Reading substitutions in a nanobody against a Chryseobacterium YdhG-like protein

The target is a YdhG-like domain-containing protein from Chryseobacterium, or possibly one domain of it. The site spans strands, loops and helices, and offers a mix of aromatic, polar and charged side chains.

Target sequence: MENTFKNIDDYILLFPINVQKRFIGLRKAIHSQVPNLEEYISYQMPAFKYKGKPLVYFAGYKKHIGFYPGAEGIKNFEKDFEERNYKFSKGAVQFPIDEDIPLDLVNKIVAFRITEIEQKKS

The starting binder is a 116-residue nanobody (VHH): QLQLVESGGGLVQAGGSMRLSCAASGTISGFEMGWHRQAPGKQRELVAKIEGDSTYYDDSVKGRFTISRDNTKNTVYLQMNSLKVEDTAVYYCAAGTPEDIDTDYWGQGTQVTVSS

Predicted starting complex, target first:
Amino acid sequence: MENTFKNIDDYILLFPINVQKRFIGLRKAIHSQVPNLEEYISYQMPAFKYKGKPLVYFAGYKKHIGFYPGAEGIKNFEKDFEERNYKFSKGAVQFPIDEDIPLDLVNKIVAFRITEIEQKKS
Amino acid sequence: QLQLVESGGGLVQAGGSMRLSCAASGTISGFEMGWHRQAPGKQRELVAKIEGDSTYYDDSVKGRFTISRDNTKNTVYLQMNSLKVEDTAVYYCAAGTPEDIDTDYWGQGTQVTVSS
Repeated sequence: MENTFKNIDDYILLFPINVQKRFIGLRKAIHSQVPNLEEYISYQMPAFKYKGKPLVYFAGYKKHIGFYPGAEGIKNFEKDFEERNYKFSKGAVQFPIDEDIPLDLVNKIVAFRITEIEQKKS
Repeated sequence: QLQLVESGGGLVQAGGSMRLSCAASGTISGFEMGWHRQAPGKQRELVAKIEGDSTYYDDSVKGRFTISRDNTKNTVYLQMNSLKVEDTAVYYCAAGTPEDIDTDYWGQGTQVTVSS
């Protein structure tokens, strides 16, 4: 299958309007954490780069939105996911497609990820 | 930790064919898999990649090379036809996944030498 989307704008347009609004909110929340994030597409997913390193990814699926902040970004927030009954794996958490994205939690996770990247010697 | 091992390289005459294999130590179904190559004195370049049913090929190999995978064997293949001397390089298998965004996995590489 050939995918023709080249950027996050094109990706978002592939989805129903209610999902588009959630992606826009998520994208805005990610940008609110630091200036000058680079957007790109990787794994056929919206991706964000901070200081040359992958920051977070997100994607739309049939029944959920996947959020990918790295393994430590999942591990350090497992209690928050459990309290909200979100499914999660080593590197991803699933937000139900028919619910609001927990933007306050996303902000905390992205802030953690930024700190993680800044603490690595580069 | 996903380990990748390439095989199938060697010497082949121009116009010939060769099939490279990349065996993975675990499941590849959630990975984007790819082949890269590095000729002497050149930078490593993407040759082909596959994720799910989607494939990509560098223009220099379109119509000649085919990437495929067998998830039951955790193996990725590169069928190379109509080989040219300029295809001479070390070919590397690579894997990435959004489940581990800090790590790309690479094999050791296999030499392909195309003689005129």

Residues are numbered sequentially along each chain, not by an antibody scheme. All structures and outcomes here are computed, and none comes from an assay.

1. The Glu32 to Gln variant is predicted to be a much worse binder than the running best, here the starting design. Glu32, in the binder's CDR1, rests against target Tyr43, and with Gln the nanobody can no longer be placed reliably. Gln keeps the size and removes the charge, which suggests that the carboxylate matters, although the ring contact alone does not explain why.

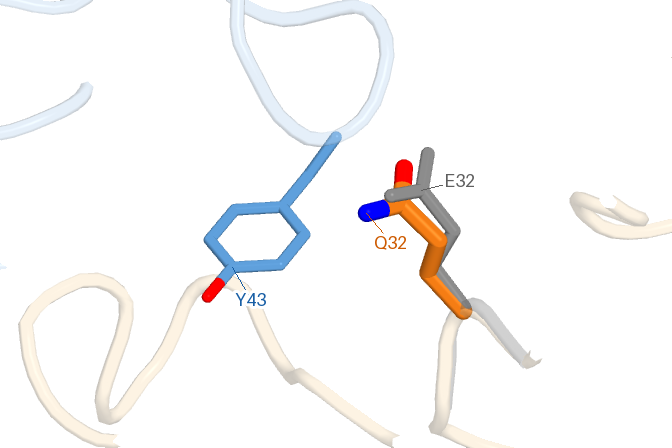
Glu32 to Gln beside target Tyr43, overlaid on the earlier pose, with the old side chain gray, the new one orange and target residues blue. These views use one predicted model apiece and draw its polar contacts as dashes; the text goes by what most predictions agree on, which may be fewer bonds.

2. Introducing Glu32 to Asn and Glu51 to Leu is expected to lower binding. Both binder glutamates, in CDR1 and CDR2 respectively, lie against target Tyr43, and the variant has no dependable pose. Two acids disappear together, so their contributions cannot be separated.

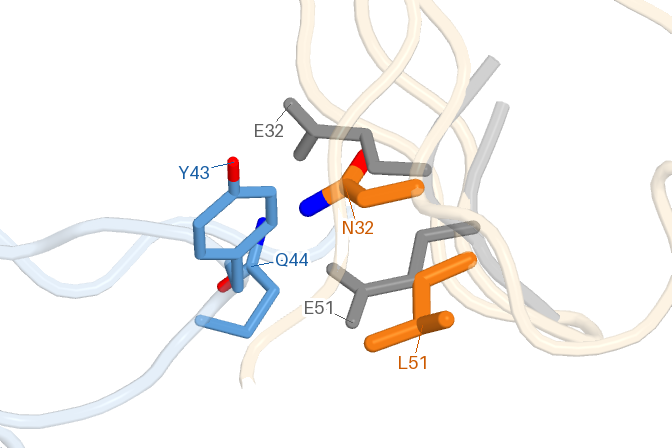
Glu32 to Asn and Glu51 to Leu, with target Tyr43 and Gln44.

3. The binder with Glu99 to Ser is predicted to underperform the running best by a wide margin. Glu99, in CDR3, hydrogen bonds to target Ser89 and to the backbone of target Gly91, against which it also sits. With Ser the docking is uncertain, probably because the short side chain cannot reach this loop.

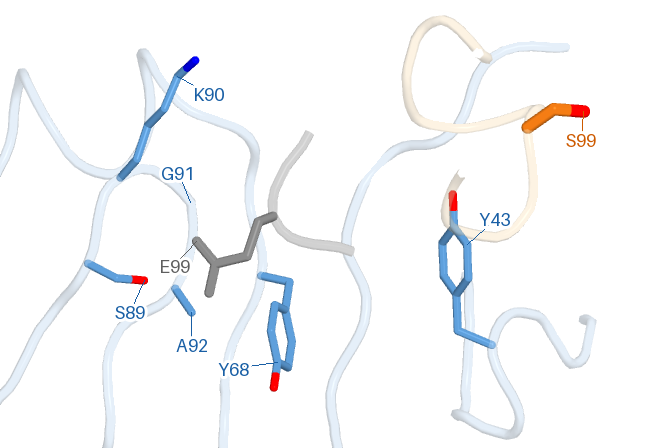
Glu99 to Ser on the earlier pose, with target Ser89, Lys90 and Gly91.

4. Ser54 to Asn gets flagged as a possible no-op for predicted affinity. Binder Ser54 hydrogen bonds to target Gln44, and Asn keeps that bond while adding some packing against the same residue. Either small polar side chain appears to serve, and the running best keeps Ser.

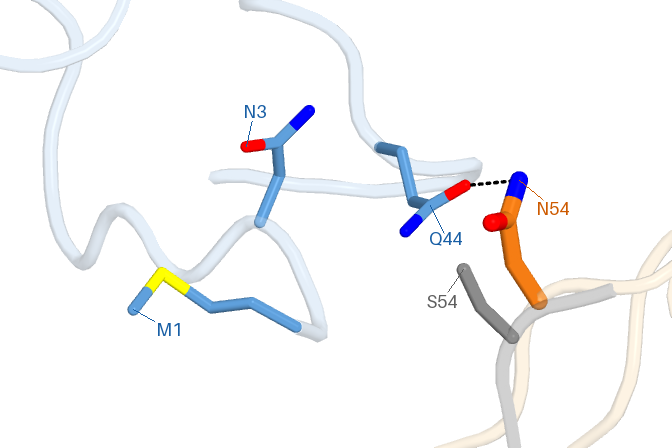
Ser54 to Asn, with target Met1, Asn3 and Gln44.

5. Glu99 to Asp with Asp102 to Arg seems to diminish modelled affinity sharply. Binder Asp102 forms salt bridges with target Arg113 and Lys120, so Arg would face positive charges there. Asp99 stays acidic but has less reach toward target Ser89 and Gly91. Either substitution could explain why no convincing complex emerges.

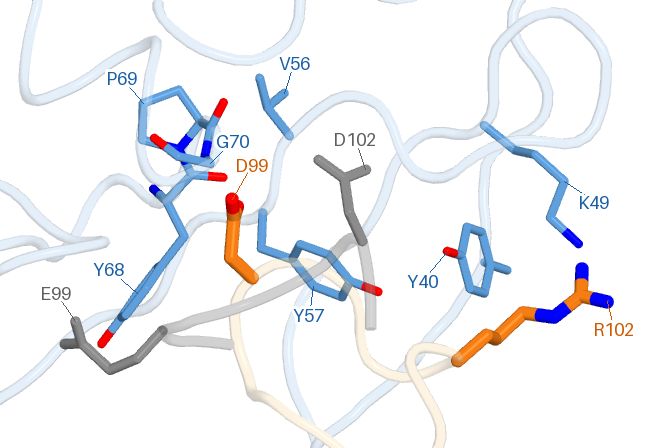
Glu99 to Asp and Asp102 to Arg on the earlier pose, with target residues including Tyr57, Tyr68 and Pro69.

6. The Pro98 to Gln variant looks, in prediction, like a far worse binder than the running best. Binder Pro98 nestles among target Tyr43, Met45 and Tyr68, whereas the Gln variant has no settled position. A flexible polar amide is probably a poor replacement for a compact nonpolar ring, which may also hold CDR3 in shape.

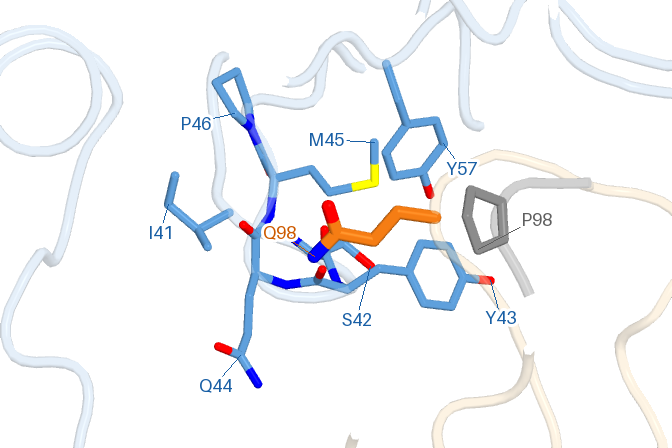
Pro98 to Gln on the earlier pose, with target Tyr43, Met45 and Tyr57.

7. Introducing Pro98 to Leu and Glu99 to Asn is expected to lower binding greatly. The pose becomes unreliable. Leu is still hydrophobic but lacks proline's backbone constraint, while Asn is shorter than the Glu that reaches target Ser89 and carries no charge. The loss could come from either or both.

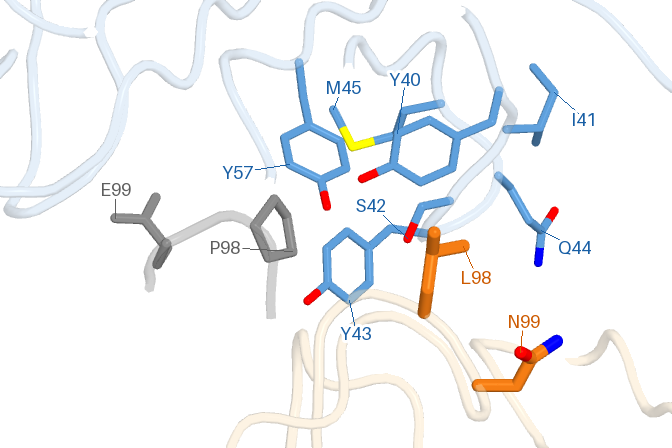
Pro98 to Leu and Glu99 to Asn on the earlier pose, with target Tyr43, Met45 and Tyr57.

8. The binder with Thr97 to Met and Glu99 to Tyr falls far behind the running best in predicted binding. Binder Thr97 bonds to target Tyr43 through its backbone, which Met could in principle also do. Tyr puts a bulky ring where a carboxylate meets target Ser89 and Gly91. That makes position 99 a plausible cause, but there is no trustworthy pose to check.

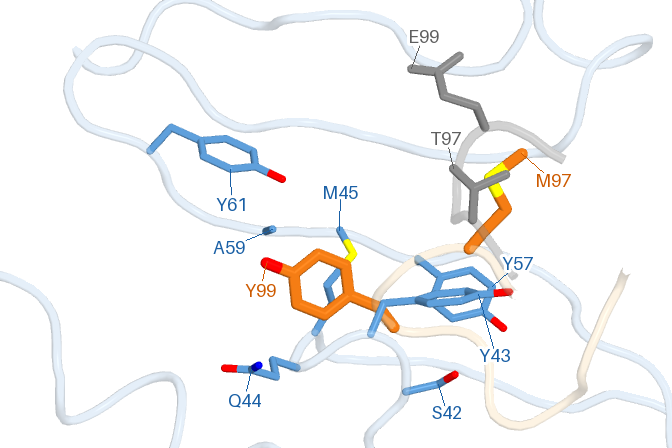
Thr97 to Met and Glu99 to Tyr on the earlier pose, with target Tyr43, Met45 and Tyr57.

9. The flag on Asp102 to Gln is a large predicted affinity loss. A neutral amide cannot form the salt bridges to target Arg113 and Lys120, and the binder's placement becomes doubtful. Asp102 also sits near the like-charged target Glu116, but relieving that repulsion apparently does not make up for the lost attraction.

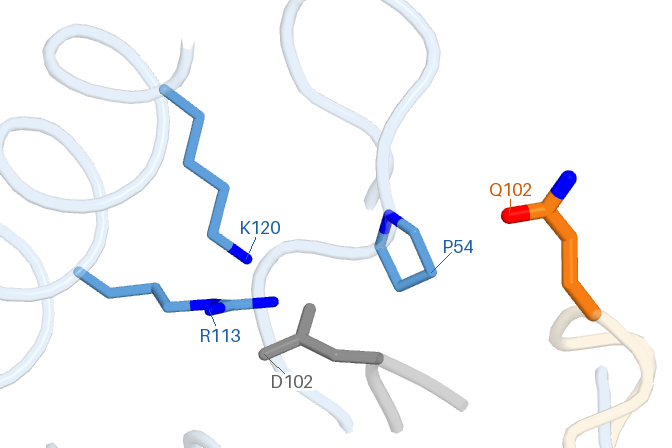
Asp102 to Gln on the earlier pose, with target Pro54, Arg113 and Lys120.

10. Asp102 to Ser seems to cut computed affinity steeply, again leaving no reliable pose. A small neutral residue fares as poorly as a longer one, so the simplest inference is that target Arg113 and Lys120 call for a negative charge.

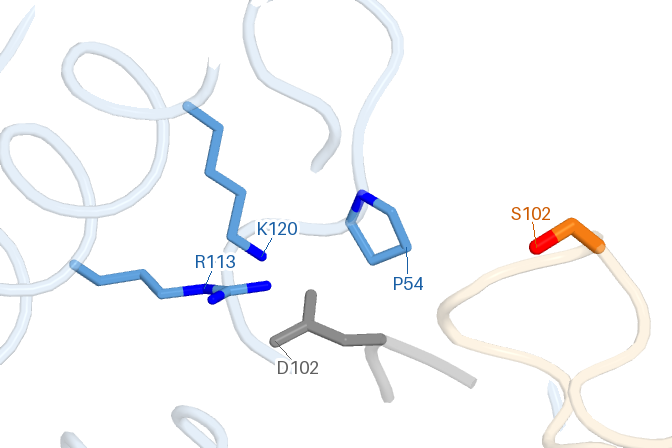
Asp102 to Ser on the earlier pose, with target Pro54, Arg113 and Lys120.

11. The variant with Ser54 to Asp and Pro98 to Leu is modelled as a much worse binder than the running best. It puts a charge at the contact with target Gln44, removes the proline ring from target Tyr43, Met45 and Tyr68, and cannot be docked with confidence. Leu98 is shared with design 7, which casts suspicion on it without clearing Asp54.

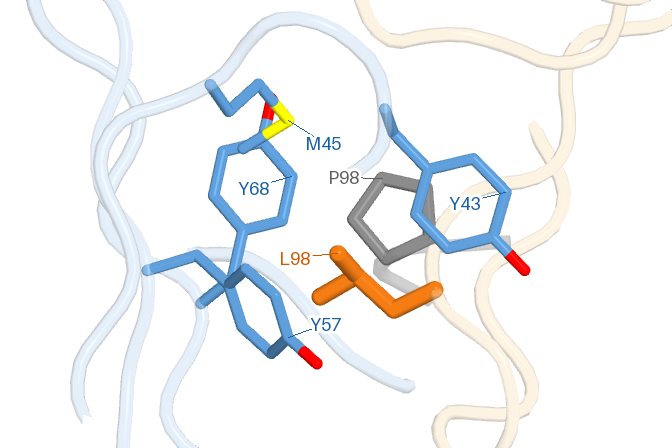
Pro98 to Leu, with target Tyr43, Met45, Tyr57 and Tyr68.

12. Introducing Phe31 to Tyr and Gly96 to Val is predicted to raise binding greatly. Binder Phe31 has no consistent target contact, and Tyr only grazes target Tyr43. Binder Gly96 brushes that same tyrosine, and Val extends the light contact to target Ser42 and Tyr57. More changes nearby: the binder's Gly30 backbone gains a hydrogen bond to target Tyr43, while binder Glu32 and Lys49 bond to the backbones of target Tyr43 and Ile41, respectively. Binder Thr97 loses its backbone bond to Tyr43. The pair may therefore act indirectly, by reseating the loops, and neither can be credited alone. Both are carried forward in the new running best.

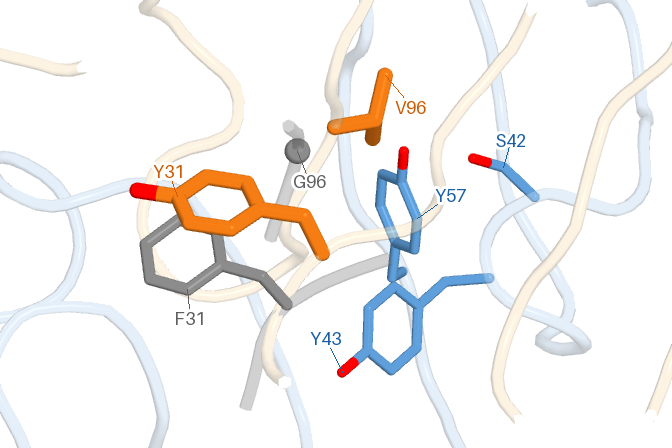
Phe31 to Tyr and Gly96 to Val, with target Ser42, Tyr43 and Tyr57.

13. The binder with Glu32 to Pro is expected to underperform this running best severely. Glu32 now lies against target Ser42 and Tyr43 and bonds to the latter's backbone. Proline has no polar side chain to do this and may also distort CDR1, which would fit the lack of a well-defined complex.

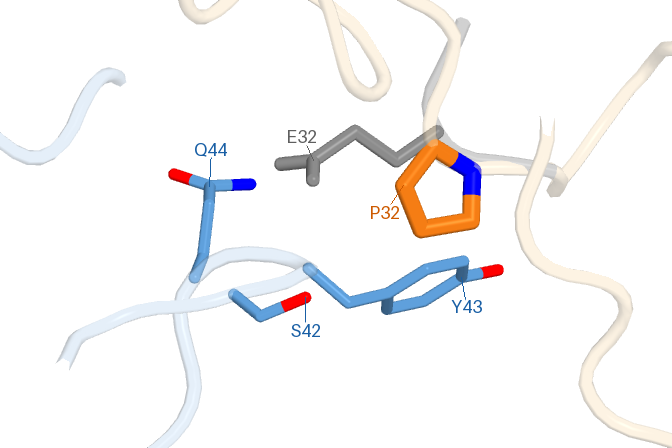
Glu32 to Pro on the earlier pose, with target Ser42, Tyr43 and Gln44.

14. Glu32 to Gly is flagged for a large loss of modelled affinity. Gly makes only glancing contact with target Tyr43. Binder Lys49 also loses its bond to the target Ile41 backbone, and target Gln44 loses its bond from binder Glu51 and its packing with binder Ser54. Glu32 thus appears to help keep CDR2 seated as well.

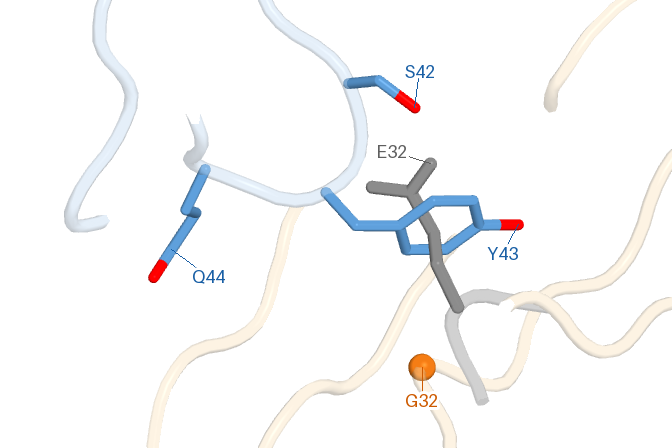
Glu32 to Gly, with target Ser42, Tyr43 and Gln44.

15. Glu32 to Tyr with Asp53 to Lys seems to diminish predicted affinity heavily, and no clear pose remains. Binder Asp53 has no persistent target contact in the running best, so losing Glu32's bond to the target Tyr43 backbone is the likelier cause. The charge reversal at 53 could still contribute.

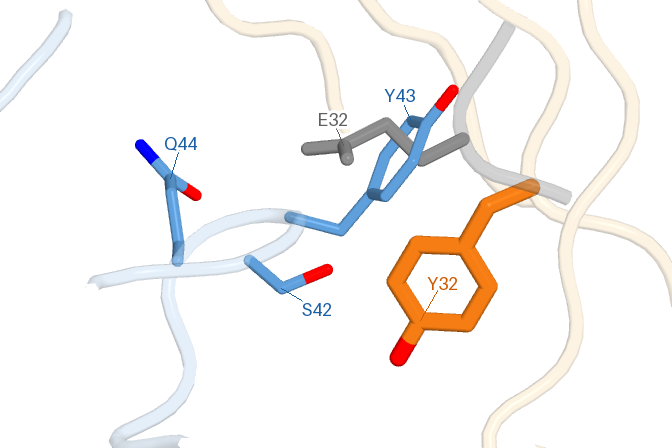
Glu32 to Tyr, with target Ser42, Tyr43 and Gln44.

16. The Glu51 to His variant is predicted to be a better binder than the running best. Like Glu, His lies against target Tyr43 and hydrogen bonds to target Gln44, but it adds a bond to the Tyr43 backbone. Imidazole can both donate and accept hydrogen bonds and offers a flat face for packing, which plausibly suits this spot. Binder Ser54 meanwhile trades its bond to target Gln44 for one to target Asn3. His51 joins the running best.

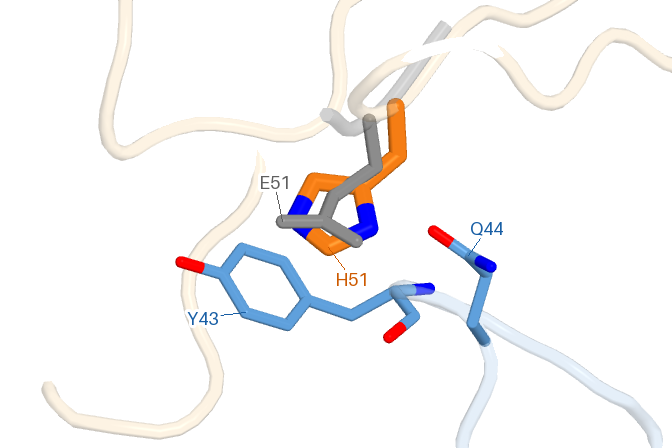
Glu51 to His, with target Tyr43 and Gln44.

17. Introducing Glu32 to Asp and His51 to Ala is expected to lower binding sharply. Binder Glu32 now bonds to target Ser42 as well as the Tyr43 backbone, and Asp may be too short for that. Ala removes the ring that engages target Tyr43 and Gln44. The placement is uncertain, and this pair cannot tell us whether Asp alone would be tolerated.

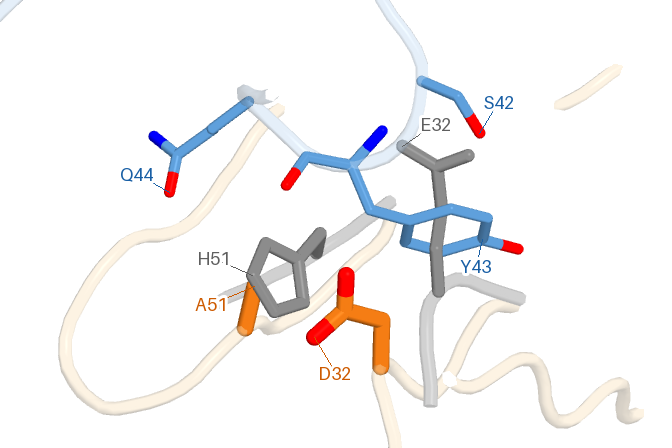
Glu32 to Asp and His51 to Ala, with target Ser42, Tyr43 and Gln44.

18. The binder with Tyr31 to Val and Pro98 to Ile trails the running best by a long way in computed binding. Val31, like Tyr, only skims target Tyr43. Ile98 keeps contact with target Tyr43, Tyr57 and Tyr68 but loses Met45. Backbone hydrogen bonds appear from binder Glu32 and Val96 to target Tyr43 and from binder His51 to target Gln44, while binder Gly30, Ser54 and Thr55 lose bonds to target Tyr43, Asn3 and Met1, respectively. This looks like an unfavorable shift of the interface, though it cannot be assigned to one substitution.

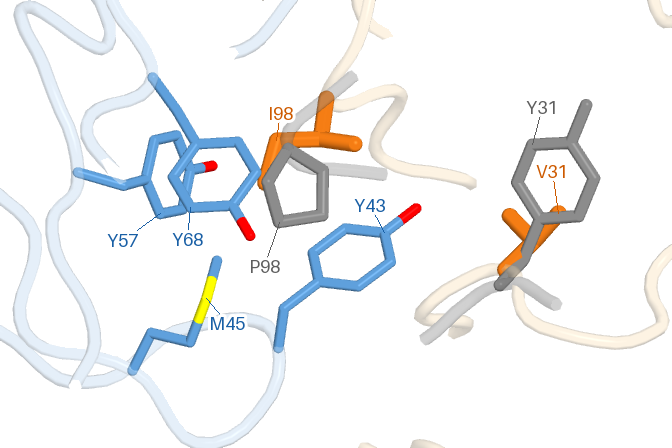
Tyr31 to Val and Pro98 to Ile, with target Tyr43, Met45, Tyr57 and Tyr68.

The best overall is design 16, which carries Phe31 to Tyr, Glu51 to His and Gly96 to Val. Its interface is modelled with confidence, and it is predicted to bind far better than the start.

Final sequence: QLQLVESGGGLVQAGGSMRLSCAASGTISGYEMGWHRQAPGKQRELVAKIHGDSTYYDDSVKGRFTISRDNTKNTVYLQMNSLKVEDTAVYYCAAVTPEDIDTDYWGQGTQVTVSS

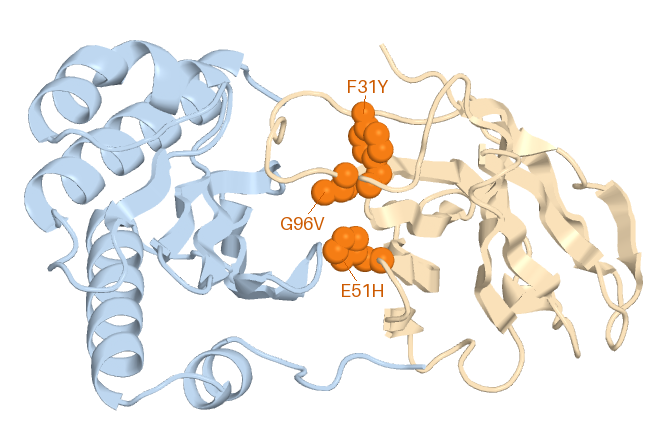
The final complex, with the target pale blue, the binder pale orange and side chains that differ from the start as orange spheres.

The predictions favor a binder that surrounds target Tyr43 using all three CDRs. In CDR1 that means a long acidic side chain, Glu32, reaching target Ser42 and the Tyr43 backbone. In CDR2 it means a hydrogen-bonding ring, His51, against target Tyr43 and Gln44, with a small polar residue at 54. Binder Lys49 holds the backbone of target Ile41, and binder Thr55 pairs backbone to backbone with target Met1 and Asn3. The binder's Tyr31 and Val96 are favored as a pair despite their light contacts.

In CDR3, the predictions favor a compact, rigid Pro98 against target Met45 and the surrounding tyrosines, Glu99 reaching target Ser89 and Gly91, and a negative Asp102 facing target Arg113 and Lys120. Binder Ile101 supplies nonpolar packing around target Pro54, Tyr57 and Pro69, although no design varies it. The substitutions to avoid, on these predictions, are those that remove the acid at binder positions 32, 99 or 102, or replace the proline at 98.